The target was a PBP domain-containing protein from a Gemmatimonadaceae bacterium, and the sequence used may be a single domain of it. Its site combined a leucine-rich N-terminal helix, a second helix with exposed hydrophobic side chains and the loop after it, with several positive charges around the edges.

Target sequence: MRSRLLVLLAGVAMLIGRPAAAQNNRFVLVVNAGNPTASLPTKDVSRIFRKDVTRWPDGSAIQPVELPAEAPARAEFTQRVHGKPVQAMVAFWQQQIFSGRAVPPLERKSDADVVEYVRSHPGAIGYVTAGTTLPSEVKAIAVQ

Starting minibinder, 86 residues: MREKTFEAGDYTIRLKEIKEEGIYKGAIVFFKDKNDPRGYKPAYVVRLKDPNDPKDYDVTLMNAQKYPKEVLEKVEEKLEEFLAEQ

Computed backbone of the complex, before any changes:
């Protein structure tokens, strides 16, 4: 792949124009099956994805994973978890970068890519569109 | 942290290395329009997917601006060199 930055302009998901009844914006929070966590308070999920909390209780590093800014599940996650539109969180990350404080979470292009990352990384936490099939190495957890 | 600055078209580009626990090498890519006094803005955050292939990286977009193709081609070349270095 020679022109990764140019290819990004062509990779936008085509969710615009689908029948409204078929569009799914609900999300499911997912972690590695080896992670003993069964649920998290909403505020703790927010702290994880803002990188205010960087460690699981066992001391291992948390790897938060986002969907792209255009994904409907990203919008629903950001509103429910942070109480903000996606653009406000993008602005938050721009400020964190300028101050040298932190960089945004890893971003994967699709539900399948998020699932694969979470499957292969014991410390990962992500979210996917509700109804996504999860392999046995990935489990859904409740947001309280 | 390592930084590298170079010129591409009407832009000055800054690459700043990032290190994250559990993630291979990455970089923040800043663009400064030579004709804009406001300075640098972040355009991309990139992270290697394969530690042995500096061309295989994930990209997070930090703004909606489109940049000229020839500028992006030079940025990709310099980015690959930067990610391949120690």
């Amino acid at each position: 792949m020679r022109s990764r930055l140019l290819v990004l302009l062509a990779g936008v998901a085509m969710l615009i124009g689908r029948p409204a009844a078929a569009q799914n914006n609900r999300f499911v929070l997912v972690v590695n099956a080896g992670n003993p966590t069964a649920s998290l308070p909403t505020k703790d999920v927010s702290r994880i994805f803002r990188k205010d909390v960087t460690r699981w209780p066992d001391g291992s590093a948390i790897q938060p994973v986002e969907l792209p800014a255009e994904a409907p599940a990203r919008a629903e996650f950001t509103q429910r978890v942070h109480g903000k539109p996606v653009q406000a969180m993008v602005a938050f990350w721009q400020q964190q970068i300028f101050s040298g404080r932190a960089v945004p979470p890893l971003e994967r292009k699709s539900d399948a890519d998020v699932v694969e990352y979470v499957r292969s990384h014991p410390g990962a936490i992500g979210y996917v569109t509700a109804g996504t099939t999860l392999p046995s190495e990935v489990k859904a957890i409740a947001v309280q | 942290m390592r930084e590298k600055t170079f010129e591409a078209g009407d832009y000055t580009i800054r690459l700043k290395e990032i290190k994250e626990e559990g993630i291979y090498k990455g970089a923040i890519v800043f663009f400064k329009d030579k004709n804009d006094p406001r300075g640098y803005k972040p355009a991309y955050v990139v992270r290697l997917k394969d530690p042995n292939d500096p061309k295989d990286y994930d990209v997070t977009l930090m703004n909606a601006q489109k940049y000229p193709k020839e500028v992006l081609e030079k940025v990709e070349e310099k980015l690959e060199e930067f990610l391949a270095e120690q």

All structures and binding outcomes here were computed, not measured.

At the start, binder Ile18, Ile28, Phe30, Pro42 and Val45 covered a patch formed by target Ile97, Phe98, Val103 and Pro104, while binder Met62 lay against Trp93, Gln94, Ile97 and Pro104. The binder's helix and its fourth and fifth strands met the target's N-terminal helix. Binder Glu20 and Glu21 formed salt bridges with target Lys51 and Arg55, respectively.

The Y44F and E73A variant brought no predicted gain or loss, so the starting design remained the running best. On the binder's fourth strand, Tyr44 had rested against target Leu5, whereas phenylalanine, lacking the hydroxyl, found no lasting partner. Binder Glu73, in the helix, had only grazed target Leu6, and alanine lost that touch. Neither contact appeared essential.

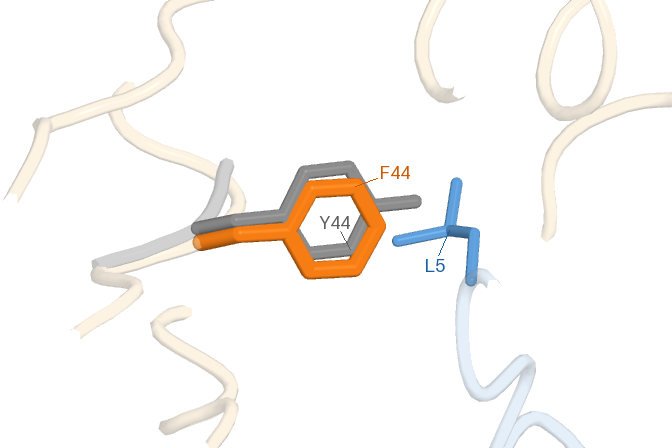
Y44F is shown near target Leu5, with the old side chain in gray, the new one in orange and the target in blue. In every panel, a dashed line is a polar contact in that particular model; a bond that most other predictions lack is treated as absent in the text.

With V45K and E76L, predicted affinity fell sharply, and no reliable binding arrangement emerged. Binder Val45, on the fourth strand, had covered target Pro104, while Glu76 in the helix had touched target Ser3 and hydrogen-bonded to the backbone of Arg4 and Leu5. Lysine would bring charge to a nonpolar patch, and a leucine side chain cannot accept hydrogen bonds, so either mutation could have been responsible.

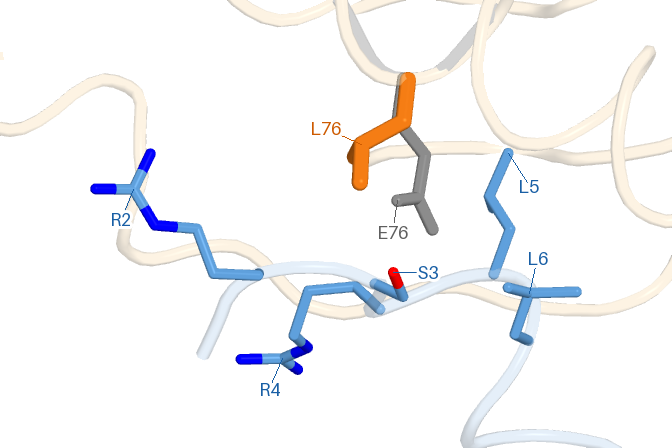
E76L is shown with the variant laid onto the earlier design's pose, near target Ser3, Arg4 and Leu5.

Next came V45I and D58E, which diminished modelled binding. Binder Ile45 kept target Pro104 and also reached Ile97. On the binder's fifth strand, Glu58 preserved the salt bridge to target Arg108 but lost the aspartate's close fit against Leu106 and Arg108. Each side chain had grown by one carbon, suggesting that fit could suffer even when chemical character was conserved.

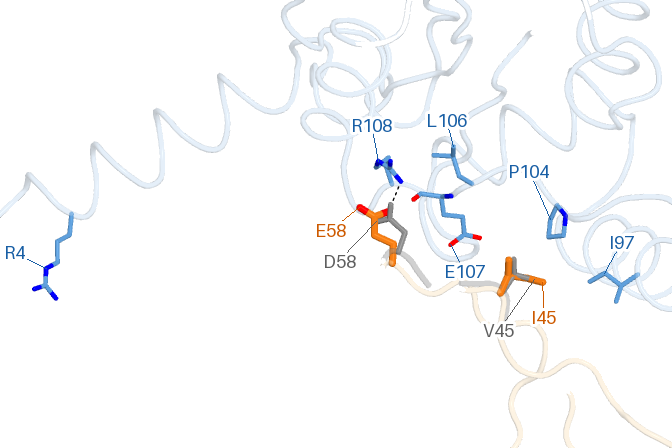
D58E and V45I are shown with target Ile97, Pro104, Leu106 and Arg108.

For R47F with V59G, the prediction was essentially unchanged binding, and neither was kept. Binder Arg47, on the fourth strand, had hydrogen-bonded to the backbone of target Pro104 and leaned on Leu106, but sat near the like charge of Lys51. Phenylalanine retained only the Leu106 contact. On the binder's fifth strand, Gly59 gave up valine's packing against target Leu5 and Leu8, and binder Glu20 and Asp58 slipped off Val103 and Leu106. Relief of charge repulsion may have offset these losses.

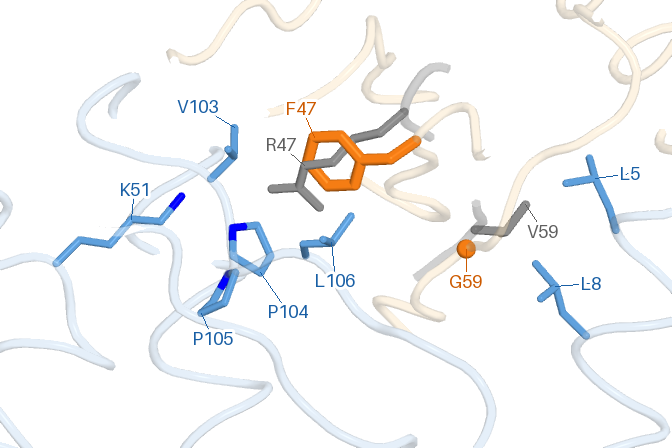
R47F and V59G are shown with target Leu5, Leu8, Lys51, Pro104 and Leu106.

When the binder underwent R47I and D58Y, its complex was predicted to form far less readily. It could not be placed with confidence, leaving only the old contacts as evidence. Isoleucine could not supply binder Arg47's hydrogen bond to the target backbone, and tyrosine put an uncharged, bulky ring where binder Asp58 had paired with target Arg108.

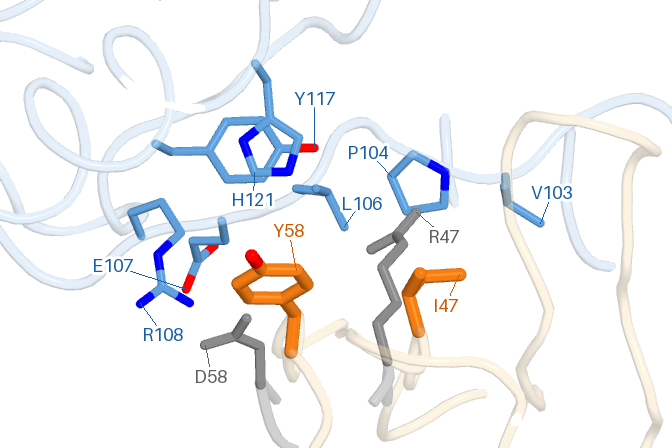
D58Y and R47I are shown near target Pro104, Leu106, Glu107 and Arg108.

The R47E and D56N variant was dropped, with much weaker predicted binding and no dependable pose. Glutamate at binder position 47 might have complemented target Lys51, but it could not donate arginine's hydrogen bond and probably covered target Leu106 poorly. Binder Asp56, in a loop, had only brushed target Arg4, though losing its charge may also have mattered.

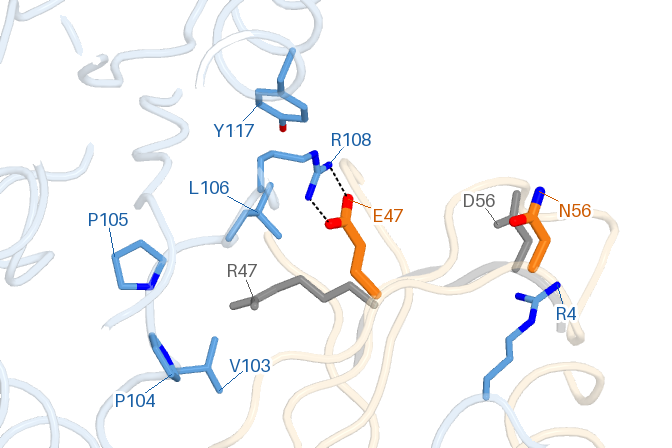
R47E and D56N are shown near target Arg4, Pro104, Leu106 and Arg108.

With I23M and V45F, expected affinity decreased steeply, and the binder had no convincing placement. Its loop residue Ile23 had made only glancing contact with target Tyr117, whereas Val45 had sat directly on target Pro104. Crowding by the ring was a plausible cause, since every larger residue tried at position 45 accompanied a loss, although none was tested alone.

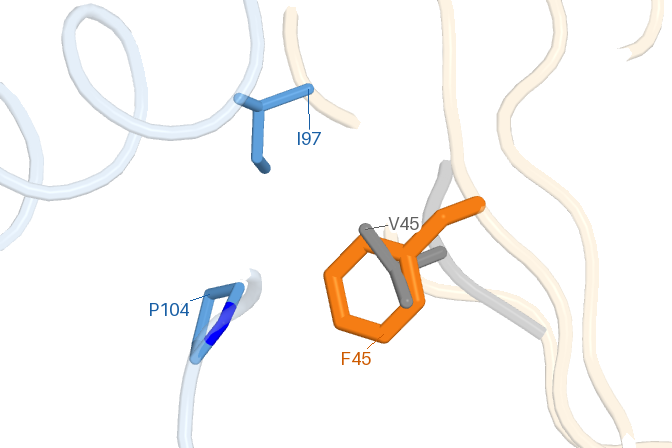
V45F is shown beside target Ile97 and Pro104.

E20D and R47M were examined together, and computed binding was greatly diminished, with no trustworthy pose. In a binder loop, Glu20 had paired with target Lys51 and touched Val103, and the shorter aspartate may have fallen short of them. Methionine at binder position 47 offered neither arginine's hydrogen bond nor the broad ring of the tolerated phenylalanine.

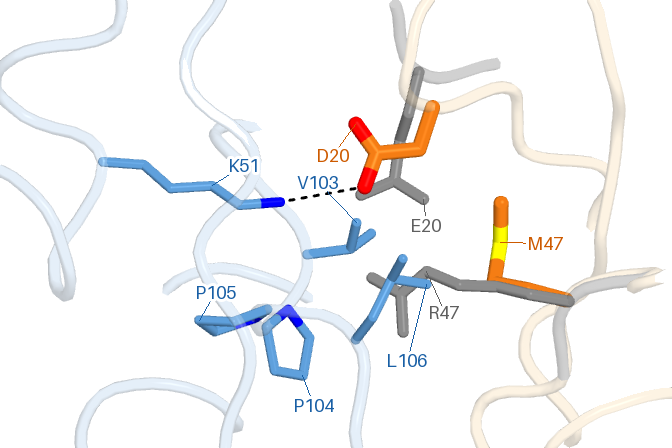
R47M and E20D are shown with target Lys51, Val103, Pro104 and Leu106.

For I23V with D58A, the prediction was enhanced binding, and this variant became the running best. Binder Val23 settled against target Leu106, where isoleucine had merely skimmed Tyr117. Binder Ala58 surrendered the salt bridge to target Arg108 and the packing on Leu106, keeping only faint contact with Glu107 and Arg108. The salt bridge was thus dispensable in this setting, perhaps because valine now covered Leu106.

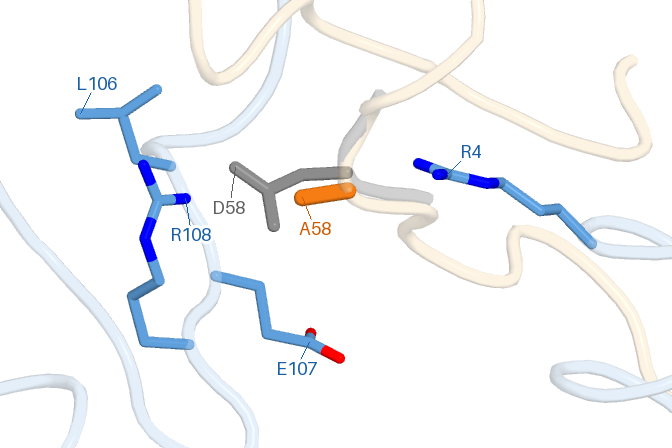
D58A is shown with target Arg4, Leu106, Glu107 and Arg108.

Once that binder underwent I28L and Y57Q, its complex was expected to form much less readily. On the third strand, binder Leu28 touched target Ile97 and Val103, as isoleucine had. On the fifth, Gln57 lost the tyrosine's contact with target Arg4. Binder Val23 also left Leu106, and Asp56 lost a salt bridge it had been making to Arg4. An aromatic ring makes a good resting surface for arginine, so its removal was a likely cause, though leucine's different branching could have contributed.

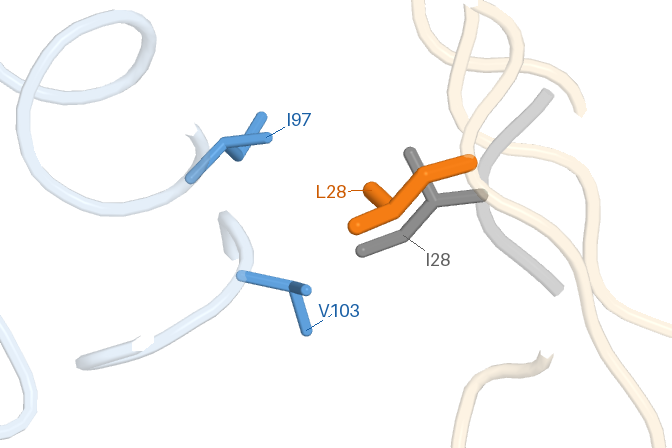
I28L is shown beside target Ile97 and Val103.

The R2K and K19E variant was predicted to bind better and was kept as the running best. Neither binder loop position contacted the target steadily, before or after. Elsewhere, binder Thr60 gained a hydrogen bond to target Glu107. A more negative binder may have suited the positively charged site, but contacts at the mutated positions did not explain the gain.

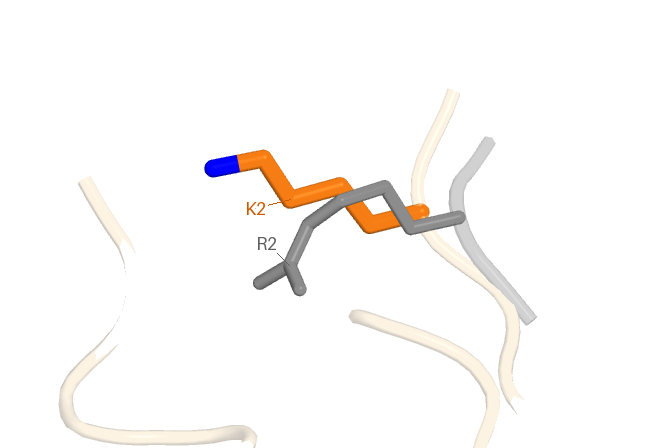
R2K is shown on the binder, with no target residue close enough to be drawn.

With V23A and N63P, predicted affinity dropped far below that of the running best, and the bound arrangement became uncertain. Alanine was probably too short to maintain binder Val23's contact with target Leu106. Binder Asn63 had scarcely met target Gln94, but proline restricts the backbone and might have distorted the loop holding Met62, whose backbone hydrogen-bonded to that glutamine.

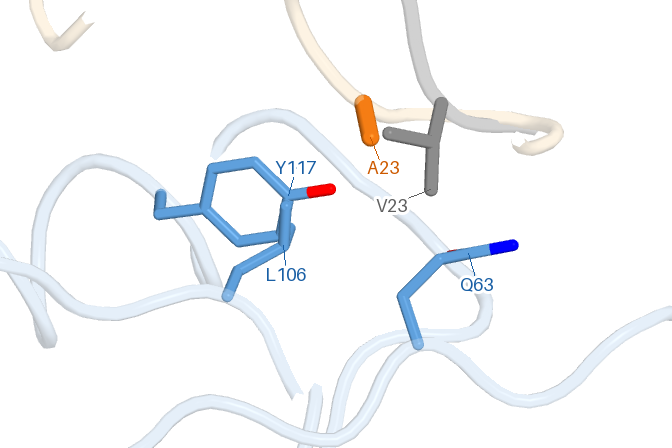
V23A is shown near target Gln63, Leu106 and Tyr117.

V23A was then examined with R47I, and modelled binding was severely diminished, again without a reliable pose. Binder Val23 and Arg47 had both rested on target Leu106, and the arginine by now hydrogen-bonded to the backbone of Pro104 and Pro105. The pair probably loosened the hold on this target loop, although neither mutation's share could be separated.

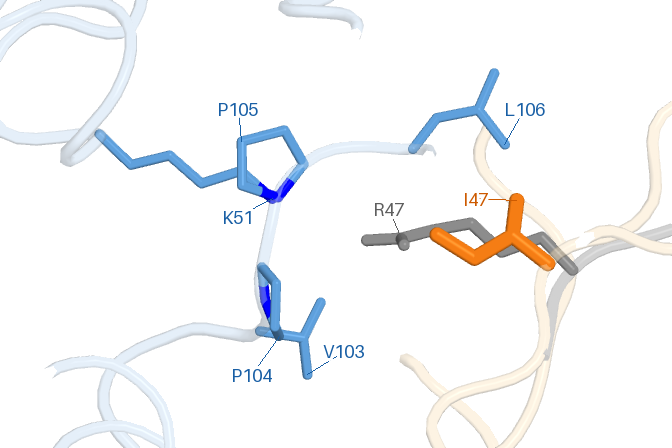
R47I is shown with target Lys51, Pro104, Pro105 and Leu106.

For K16Q with G22N, the prediction was stronger binding, and both joined the running best. Binder position 16, on the second strand, had no lasting target contact with either side chain. In the nearby loop, Asn22 kept glycine's light touches on target Gln63, Tyr117 and His121 and also grazed Ala61. Binder Leu61 gained packing against target Leu9, while Glu21 lost a backbone hydrogen bond to Gln63. The benefit may have been indirect, as the local contacts changed little.

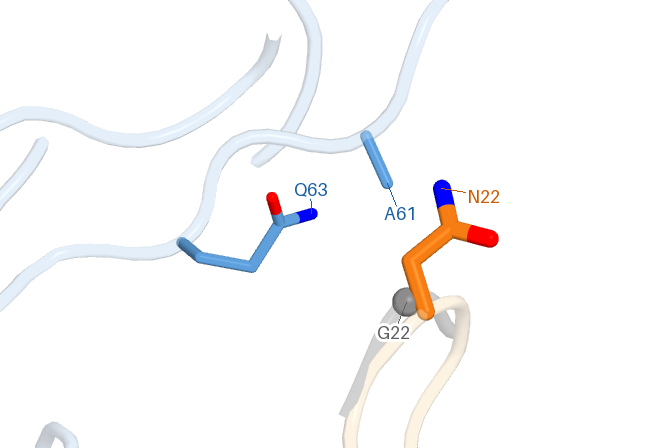
G22N is shown near target Ala61 and Gln63.

After V23Q and Y57D, the complex was predicted to form less readily. The binder's polar Gln23 lost target Leu106, and Asp57 lost the tyrosine's packing and backbone hydrogen bond with target Arg4, only just reaching Lys109. The binder shifted, bringing its Pro42 against target Gln94, while its Tyr44 and Val59 left Leu5 and its Arg47 lost the bond to Pro105. An opposite charge seemed no substitute for a ring beside Arg4.

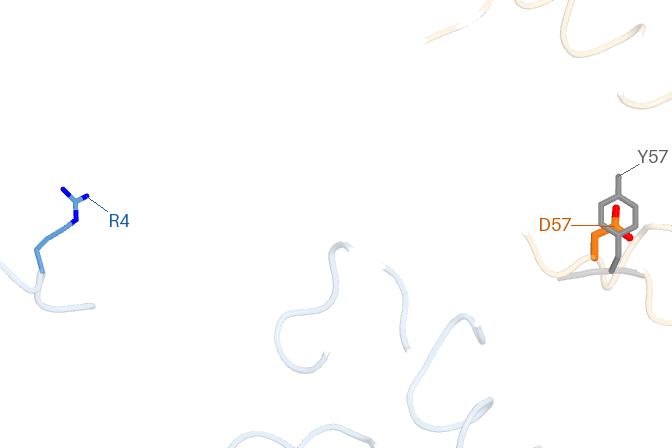
Y57D is shown with target Arg4.

The K49E and V75I variant was dropped, as its predicted binding was far worse. In a binder loop, Glu49 formed a salt bridge with target Arg108, which lysine had hardly touched. In the helix, however, Ile75 lost valine's slight contact with target Leu5. Binder Tyr44 and Val59 also came away from Leu5, and Tyr57 lost its backbone hydrogen bond to Arg4. The loosened grip on the target's N-terminal helix apparently outweighed the new charge pair.

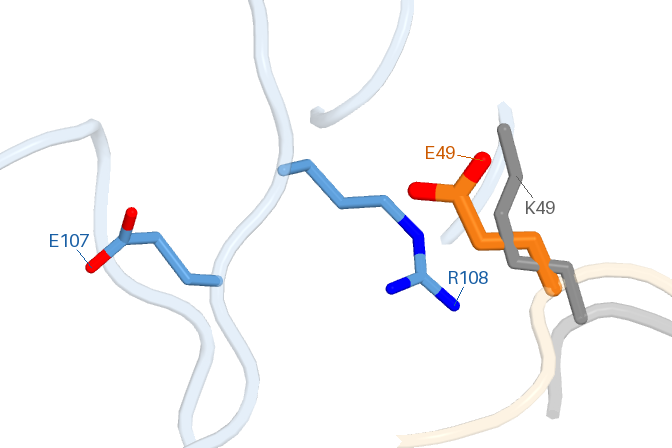
K49E is shown near target Glu107 and Arg108.

The best design overall carried R2K, K16Q, K19E, G22N, I23V and D58A. It was predicted to bind far better than the start, with a confidently modelled interface.

Final sequence: MKEKTFEAGDYTIRLQEIEEENVYKGAIVFFKDKNDPRGYKPAYVVRLKDPNDPKDYAVTLMNAQKYPKEVLEKVEEKLEEFLAEQ

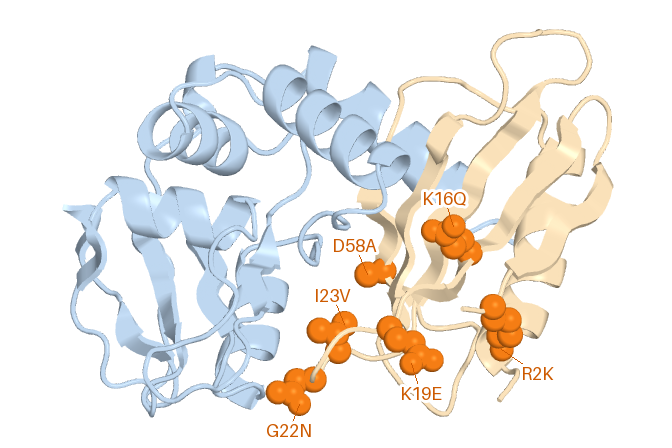
The whole final complex is shown with the target in pale blue, the binder in pale orange and the side chains that differ from the start as orange spheres.

Taken together, the predictions favored a hydrophobic binder face of Ile18, Ile28, Phe30, Pro42, Val45 and Met62 over target Trp93, Ile97, Phe98, Val103 and Pro104. Beside target Leu106, they favored valine at binder position 23, a small alanine at 58 and arginine at 47, where phenylalanine was the only replacement tolerated. Along the target's N-terminal helix, the preferred design set binder Tyr57 against Arg4, Glu76 against the backbone, and Tyr44, Val59, Leu61 and Leu72 against the leucines. At the rim, binder Glu20 and Glu21 matched target Lys51 and Arg55.

The predictions disfavored variants with larger residues at binder position 45, alanine, methionine or glutamine at 23, isoleucine, methionine or glutamate at 47, no ring at 57, or proline at 63. Because mutations came in pairs, these preferences remained inferences. More broadly, keeping the packing on target Arg4, Leu5 and Leu106 appeared to serve predicted binding better than securing a salt bridge to Arg108.